An isoleucine flanked by lysines sits on a helical face of the target, a DUF4142 domain-containing protein from Bacteroidota. A 67-residue minibinder is modelled against that face. Every structure here is predicted, and every effect comes from comparing computed interfaces rather than from measurement.

The target's sequence: MKYRSLFFLYAITFLFACKTIEPNKNEVRVERKNAAKAEKGKVNKDIADFLVSAADGRMMGMKQGKLAVLKGTTSEIRAYGQLMESDQAKMLKVIKKLAKKRKITLPRIISAEKEDGFKDLTAKSDKAFDKKFIKMMKIDHKRDIKEFKNAREFNDPEIKAFAEEYLPMIQSHLDKLDGLKD

The starting binder, which is the first running best: MSERRRRRRELFREVEEAAEDNNESAAYRALYRLLDLEDDDDDDDDDDNAEFESLLDRGIEIADRIQ

This is the structural model for those sequences.
């Protein structure tokens, strides 16, 4: 049942292309390279997908953090932005090491979906910026928590240890959002 | 206004459909696009704003429960 659903999900993603944001060239290249390596048994595809998604999320979090430092209207939001810049960079450094060791190709820029969300956030100002930023952080960190929890189940001790080590940090990022309201 | 309300509801349904298919990636993609339809400054009335907040909160909950 779950295997059938997973296979079907990949097929549905392709069918929805006409209503979705097209992947950028970097996304297409990264997927193509990792899929080819996985077909040859040189890369675990599930681990590659996790590291690619995690890298994309860290790069986005750093960009959002920098923007919040510049545009946040309260010292609390600007401080949260600084936290995103530092903590997301720390995780990205580890992700790069894990991927290099496994010969997994990582994206160099954020995904087209994230770039579109980032452009919308950049267009906001004053309280509208603060409001969108907090909502994006909530969605992003909940997504991260689910992805990192799933990564604990991979048959790879280093990936499992990485996910376990950083889940408390991600949870702390999510919890701190409650203090940023208003 | 009517178009934005319709598009918001479509994106929420996309979150639901992704969840039924156990497609976490598609669910969060739809959530991001739903969030981008928040109108903060010009033409939404209180009822439209309340509906948007409800759809967003429900969408986040649905995506969070995907196994």
């Amino acid at each position: 049942m779950k295997y059938r659903s997973l296979f079907f999900l990949y097929a549905i993603t392709f069918l929805f292309a006409c209503k979705t944001i097209e992947p950028n060239k970097n996304e297409v290249r990264v997927e193509r390279k990792n899929a080819a390596k996985a077909e040859k048994g040189k890369v675990n595809k599930d681990i590659a997908d996790f590291l690619v998604s995690a890298a994309d999320g860290r790069m986005m979090g750093m960009k959002q953090g920098k923007l919040a430092v510049l545009k946040g209207t309260t010292s609390e939001i600007r401080a949260y932005g600084q936290l995103m810049e530092s903590d997301q960079a720390k995780m990205l450094k580890v992700i790069k090491k894990l991927a290099k060791k496994r010969k997994i190709t990582l994206p160099r820029i954020i995904s087209a979906e994230k770039e579109d969300g980032f452009k919308d956030l950049t267009a906001k100002s004053d309280k509208a910026f603060d409001k969108k930023f907090i909502k994006m952080m909530k969605i992003d960190h909940k997504r991260d928590i689910k992805e990192f929890k799933n990564a604990r189940e991979f048959n790879d001790p280093e990936i499992k240890a990485f996910a376990e080590e950083y889940l408390p940090m991600i949870q702390s990022h999510l919890d701190k959002l409650d203090g940023l309201k208003d | 206004m009517s178009e934005r309300r319709r598009r918001r509801r479509e994106l929420f349904r996309e979150v639901e459909e992704a969840a039924e298919d156990n497609n976490e990636s598609a669910a969060y993609r739809a959530l991001y696009r739903l969030l981008d339809l928040e109108d903060d400054d010009d033409d939404d009335d209180d009822d439209d704003n309340a509906e948007f907040e409800s759809l967003l909160d429900r969408g986040i909950e649905i995506a969070d429960r995907i196994q």

Binder L56 rests on target K135, and I60, also in helix 3, on target I139 and K142. With L56H/I60K, would the binder hold on more firmly? No, far less firmly, by prediction. No reliable pose emerges, perhaps because nonpolar contacts give way to polar groups and positive charge beside lysines.

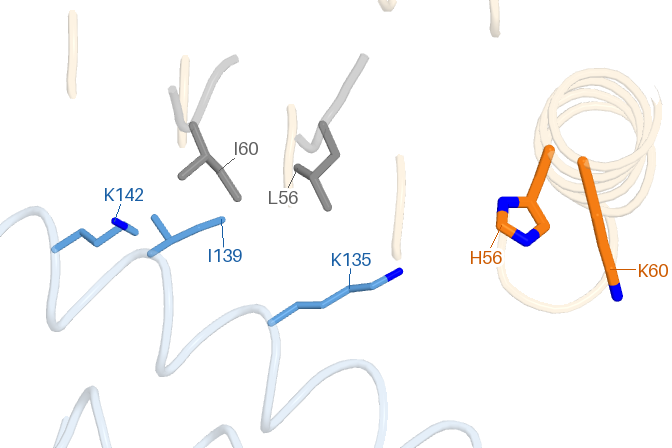
L56H/I60K is overlaid on the earlier pose, with old side chains gray, new ones orange, and target K135, I139 and K142 blue. These views use one predicted model apiece and draw its polar contacts as dashes; the text goes by what most predictions agree on, which may be fewer bonds.

Binder E20 in helix 1 has no lasting contact, while loop residue E38 forms a salt bridge with target K135. Would you expect E20A/E38Q to destabilise the complex? No, it is predicted to be stabilised, and this variant becomes the running best. A20 stays clear of the target. Q38 makes backbone-mediated hydrogen bonds with target K124 and A128 and lies against K131 and K132, while binder D57 pairs with target K135. The amide may anchor the loop, though neither replacement is tested alone.

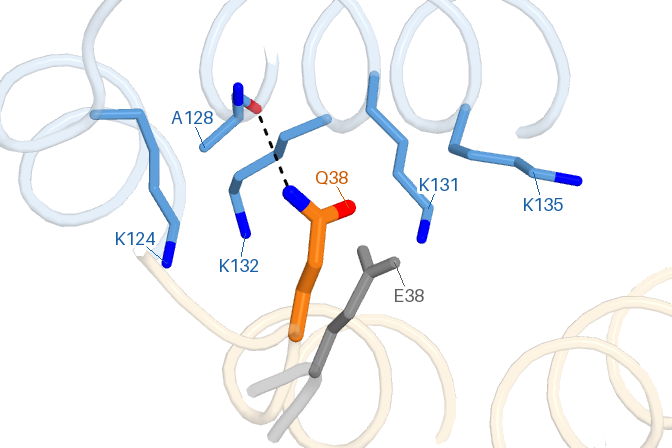
E38Q is shown with target K124, A128, K131, K132 and K135.

In the binder's loop, D42 pairs with target K127, while L56 touches target K135. Does D42G/L56W bring stronger binding than the running best? No, predicted binding weakens greatly. W56 reaches target K135 and I139, but G42 loses the salt bridge and Q38 its hydrogen bonds. A looser loop or crowding by tryptophan could be responsible.

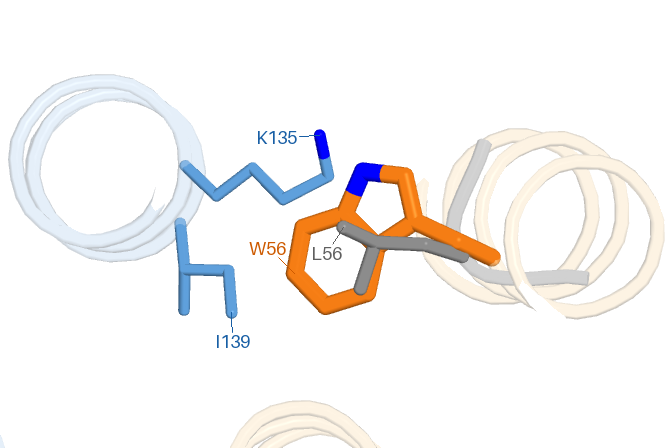
L56W appears beside target K135 and I139.

Binder loop residue N22 has no regular partner, whereas Q38 holds target K124, A128, K131 and K132. Would N22G/Q38E disrupt binding? Yes, severe disruption is predicted. The binder cannot be placed with confidence, possibly because the amide is gone or glycine loosens the turn into helix 2.

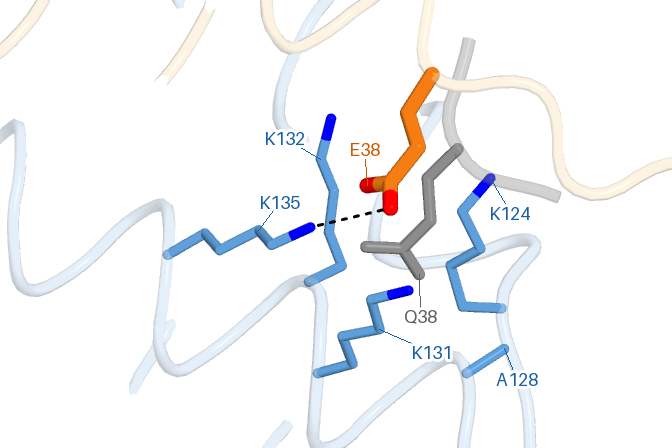
Q38E is drawn with target K124, A128, K131, K132 and K135.

Binder L31 in helix 2 leans on target I139. With L31F/Q38E, which also alters that hydrogen-bonding glutamine, would the grip be firmer? No, the modelled grip is far weaker. No dependable pose forms, so the cost of the larger ring cannot be separated from that of the added charge.

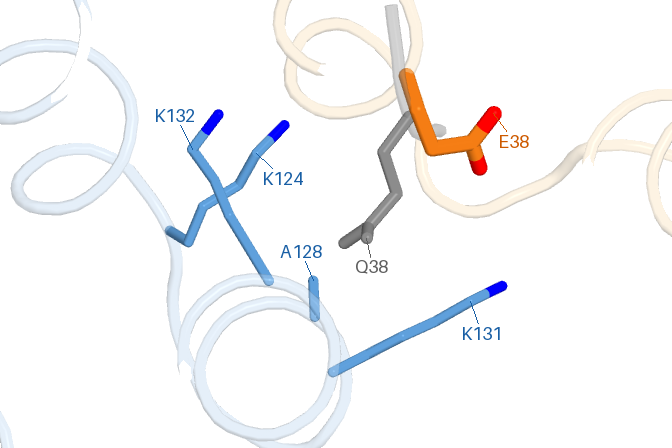
Q38E is overlaid on the earlier pose near target K124, A128, K131 and K132.

Binder E53 in helix 3 pairs with target K135, near Q38's contacts on target K131 and K132. Should Q38D/E53D destabilise the complex? Yes, it is predicted to be much less stable. Its geometry is uncertain, but the shorter aspartates may fail to reach the old partners.

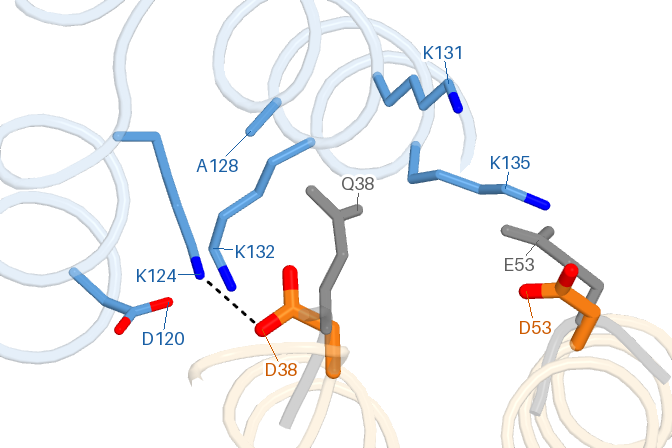
Q38D/E53D is shown with target D120, K124, A128, K131, K132 and K135.

Binder S25 in helix 2 only grazes target R143, while Q38 bonds to target K124 and A128. Does S25W/Q38V strengthen binding? No, computed binding falls sharply, leaving no trustworthy pose. Valine's side chain cannot form hydrogen bonds, and tryptophan may be too bulky.

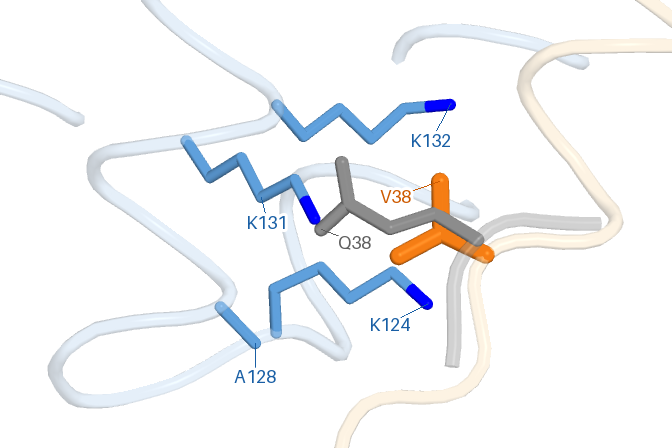
Q38V is overlaid on the earlier pose beside target K124, A128, K131 and K132.

Binder L37, ending helix 2, makes no persistent contact, and D57 in helix 3 pairs with target K135. Would L37T/D57E disrupt binding? No, it greatly enhances predicted binding, and both replacements join the running best. The binder shifts, neither new residue steadily touches the target, and binder Y32 leaves target M136. These contacts do not explain the gain.

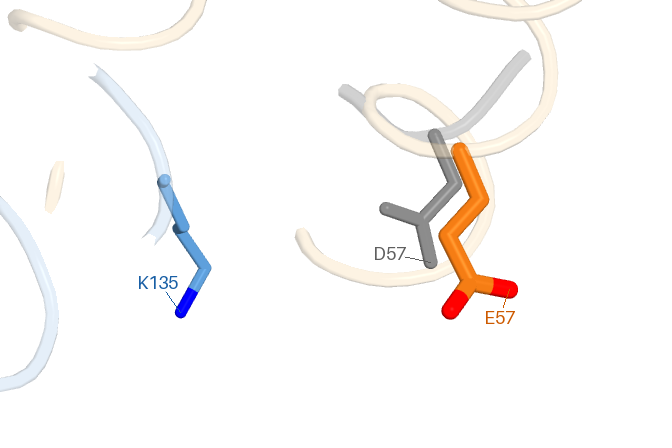
D57E appears with target K135.

Binder D64 in helix 3 has a salt bridge to target K142 and a backbone hydrogen bond to K146. Would D64L give a firmer hold? Yes, the predicted hold is firmer, making this the running best. L64 keeps the backbone bond and lies against both lysines, whose hydrocarbon stems probably suit leucine. As the pose shifts, binder E24 trades its salt bridge from target K146 to R143, and S25 bonds to target E113.

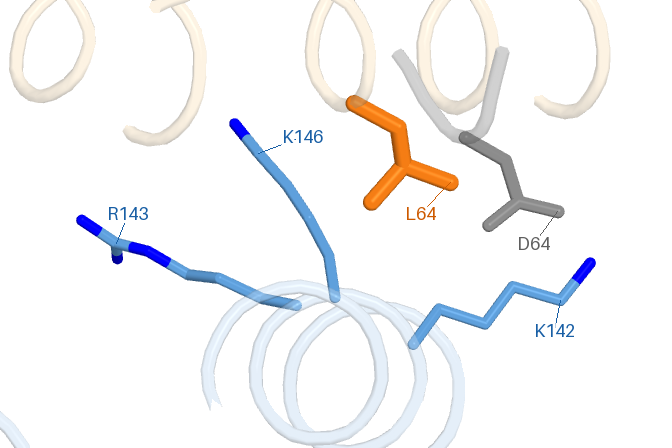
D64L is drawn with target K142, R143 and K146.

In helix 2, binder R29 touches target I21 and pairs with D116, while L35 nestles among target K132, K135, M136 and I139. Would you expect R29E/L35N to destabilise the complex? Yes, modelled stability drops. E29 and N35 bond to the backbones of target I21 and K132 respectively, but this apparently does not repay the lost salt bridge and hydrophobic contacts.

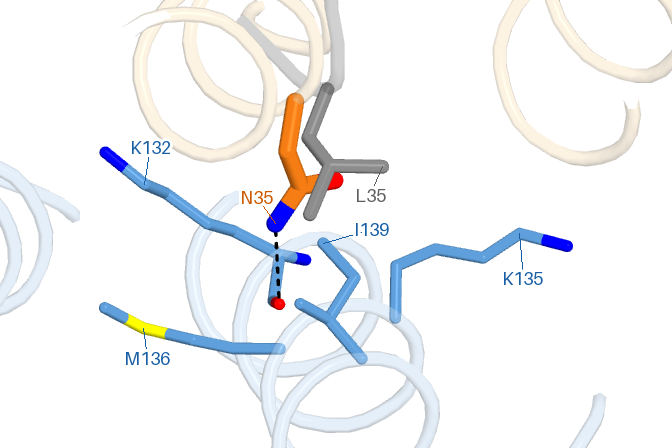
L35N is shown with target K132, K135, M136 and I139.

Binder Y32 in helix 2 covers target G117, M136 and I139 and hydrogen-bonds to D140, while the backbone of I66, in the binder's tail, bonds to target K146. Does Y32T/I66W bring stronger binding? No, predicted binding is far weaker. No convincing pose remains, and threonine is probably too short to stand in for tyrosine, though W66 may contribute.

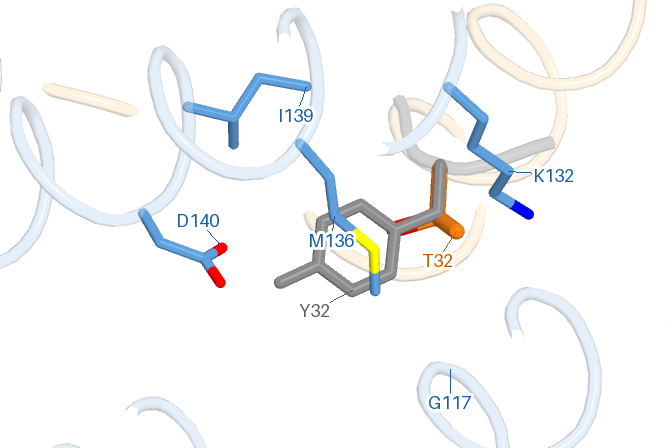
Y32T is overlaid on the earlier pose with target G117, K132, M136, I139 and D140.

Binder A63 in helix 3 just brushes target K146. Would Y32L/A63Q, which also replaces the tyrosine bonded to target D140, disrupt binding? Yes, the computed loss is large. L32 touches only target M136, and Q63 skims target R143 and K146. Binder Y28 takes over the bond to D140, yet this seemingly cannot make up for the missing ring.

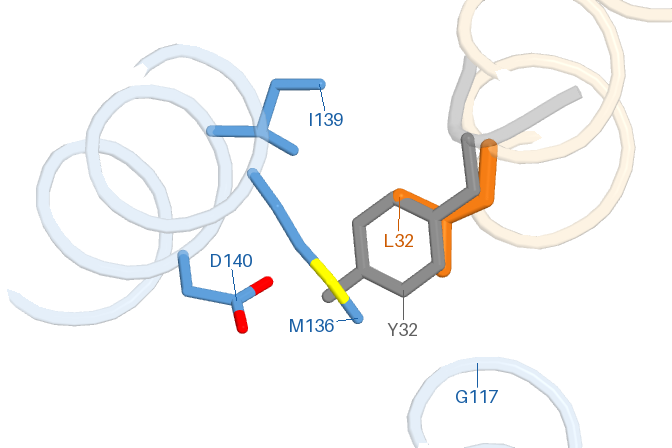
Y32L appears with target G117, M136, I139 and D140.

Binder S25 bonds to target E113, and L64 rests on target K142 and K146. With S25Y/L64D, would the binder hold more firmly? No, less firmly, the prediction says. Y25 keeps the hydrogen bond and D64 regains its salt bridge, but the pose moves, breaking the salt bridges from binder E24 and R29 to target R143 and D116. This fits the earlier preference for leucine.

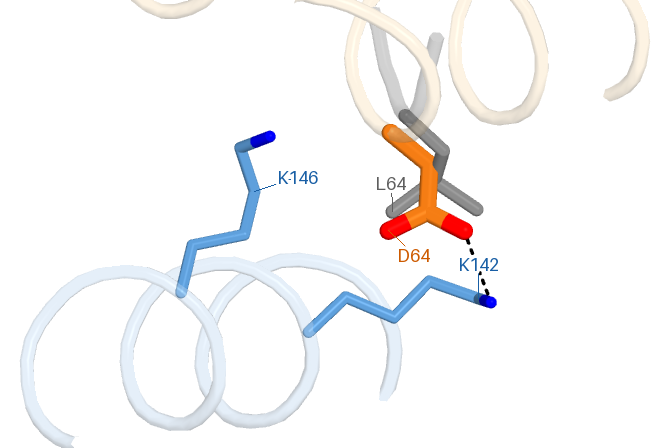
L64D is shown with target K142 and K146, the old binder overlaid on the new pose.

Binder L35 meets the patch around target M136, and L64 the stems of target K142 and K146. Should L35M/L64R destabilise the complex? Yes, strong destabilisation is predicted, with no settled pose. Arginine may be repelled by the lysines, and flexible methionine may fit less snugly.

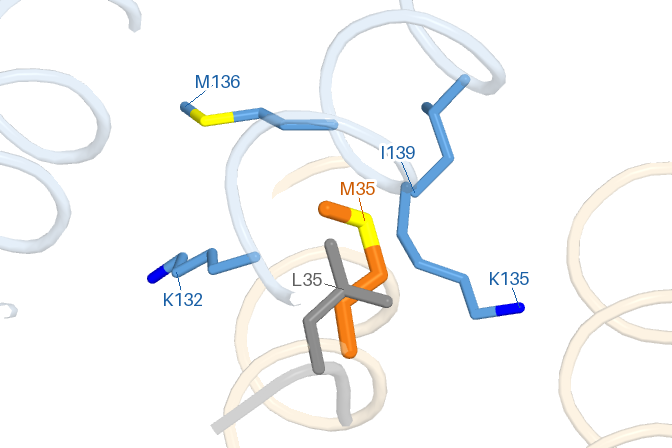
L35M is overlaid on the earlier pose among target K132, K135, M136 and I139.

Binder Y32 lies on target M136 and I139, and L64 on target K142 and K146. Does Y32K/L64K improve on the running best? No, modelled binding weakens drastically. The binder's placement is unreliable, plausibly because an aromatic contact is lost and positive charge is added against a lysine-rich face.

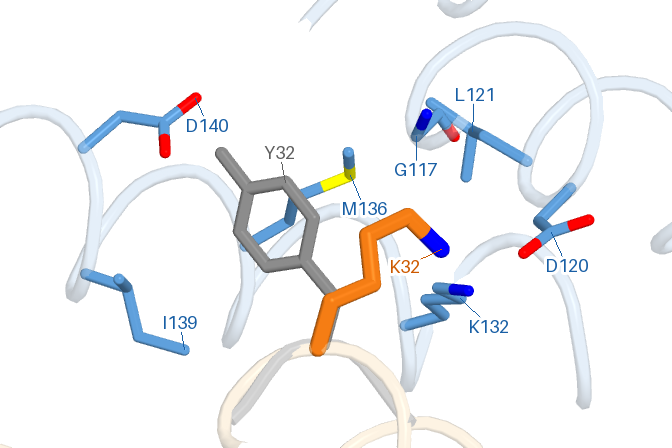
Y32K is overlaid on the earlier pose near target G117, D120, M136, I139 and D140.

Binder Y28 in helix 2 lies across target I139 and R143. Would Y28E disrupt binding? Yes, predicted binding suffers heavily, and no clear pose survives. Glutamate could in principle pair with arginine, so this lone replacement suggests that the ring's broad surface matters more than matching charge.

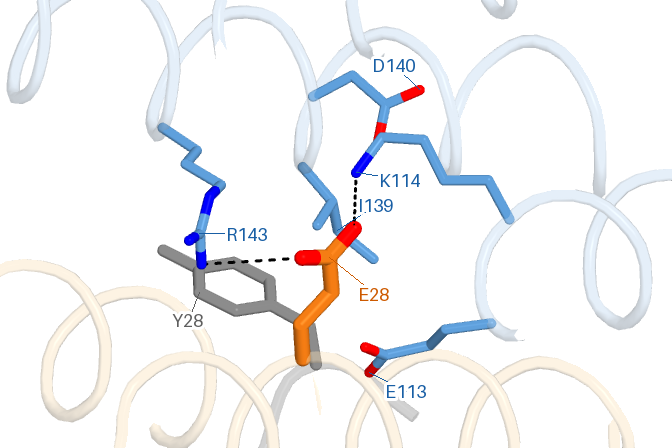
Y28E is drawn with target E113, K114, I139, D140 and R143.

Binder R29 engages target I21 and D116, while Q38 now touches only target K131. Would R29W/Q38E give a firmer hold? No, the predicted hold is about the same, and the running best stays. W29 spreads over target K19, T20, I21 and E113 and bonds to D116, and E38 pairs with target K135. Binder L31 and Y32 lose target I139, however, which may cancel those gains.

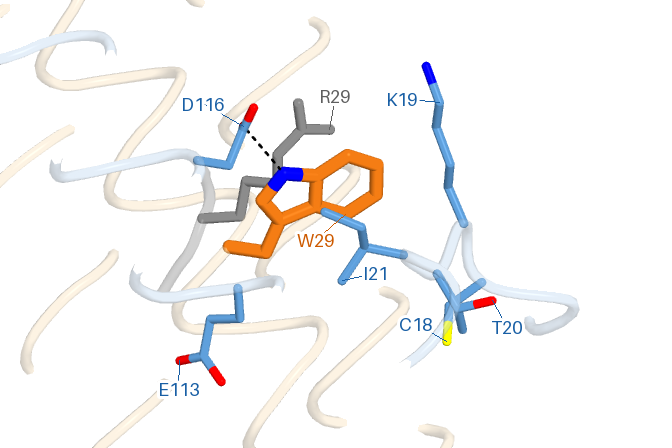
R29W appears with target C18, K19, T20, I21, E113 and D116.

Binder R29 has its salt bridge to target D116, and L56 its contact with target K135. Would you expect R29K/L56F to destabilise the complex? Yes, computed stability falls steeply. K29 touches target I21 but loses the salt bridge, while F56 reaches target K135 and I139. The lost pairing may matter, as may the bulk of a ring at position 56.

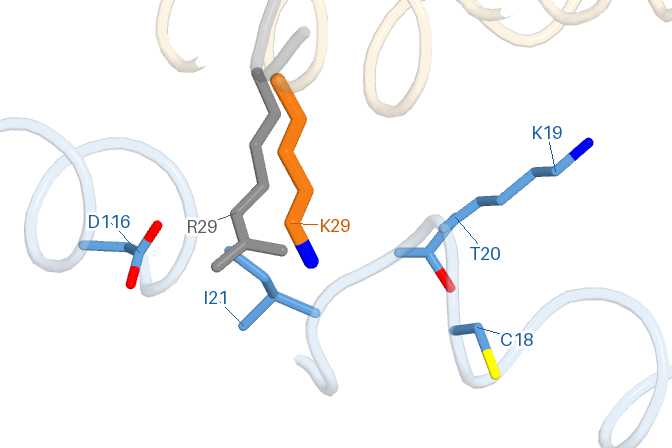
R29K is shown with target C18, K19, T20, I21 and D116.

The best design overall carries E20A/L37T/E38Q/D57E/D64L and is predicted to bind far better than the start, with a confidently modelled interface.

Its sequence: MSERRRRRRELFREVEEAAADNNESAAYRALYRLLDTQDDDDDDDDDDNAEFESLLERGIEIALRIQ

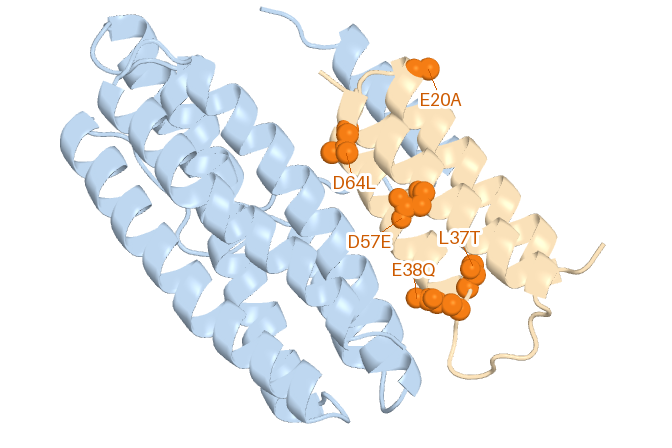
The final complex shows the target in pale blue and the binder in pale orange, with side chains that differ from the start as orange spheres.

What does this target want from a binder? The predictions favor a hydrophobic centre over target M136 and I139, supplied by binder Y28, L31, Y32, L35 and I60, with Y32 also hydrogen-bonding to target D140. They prefer leucine to aspartate at binder position 64, against target K142 and K146. Only positions 28 and 64 are tested singly, so the other preferences are less certain.

Around that centre, the favored design matches charges: binder E24 meets target R143, R29 meets target D116, D36 and D39 meet target K124, E53 meets target K135, and E57 ultimately reaches target K138 and K142. Glutamine looks safest at binder position 38, although glutamate is tolerated alongside W29. The predictions argue against variants that remove either central tyrosine, put a ring at position 56, or place positive side chains at 60 or 64, facing the target's lysines.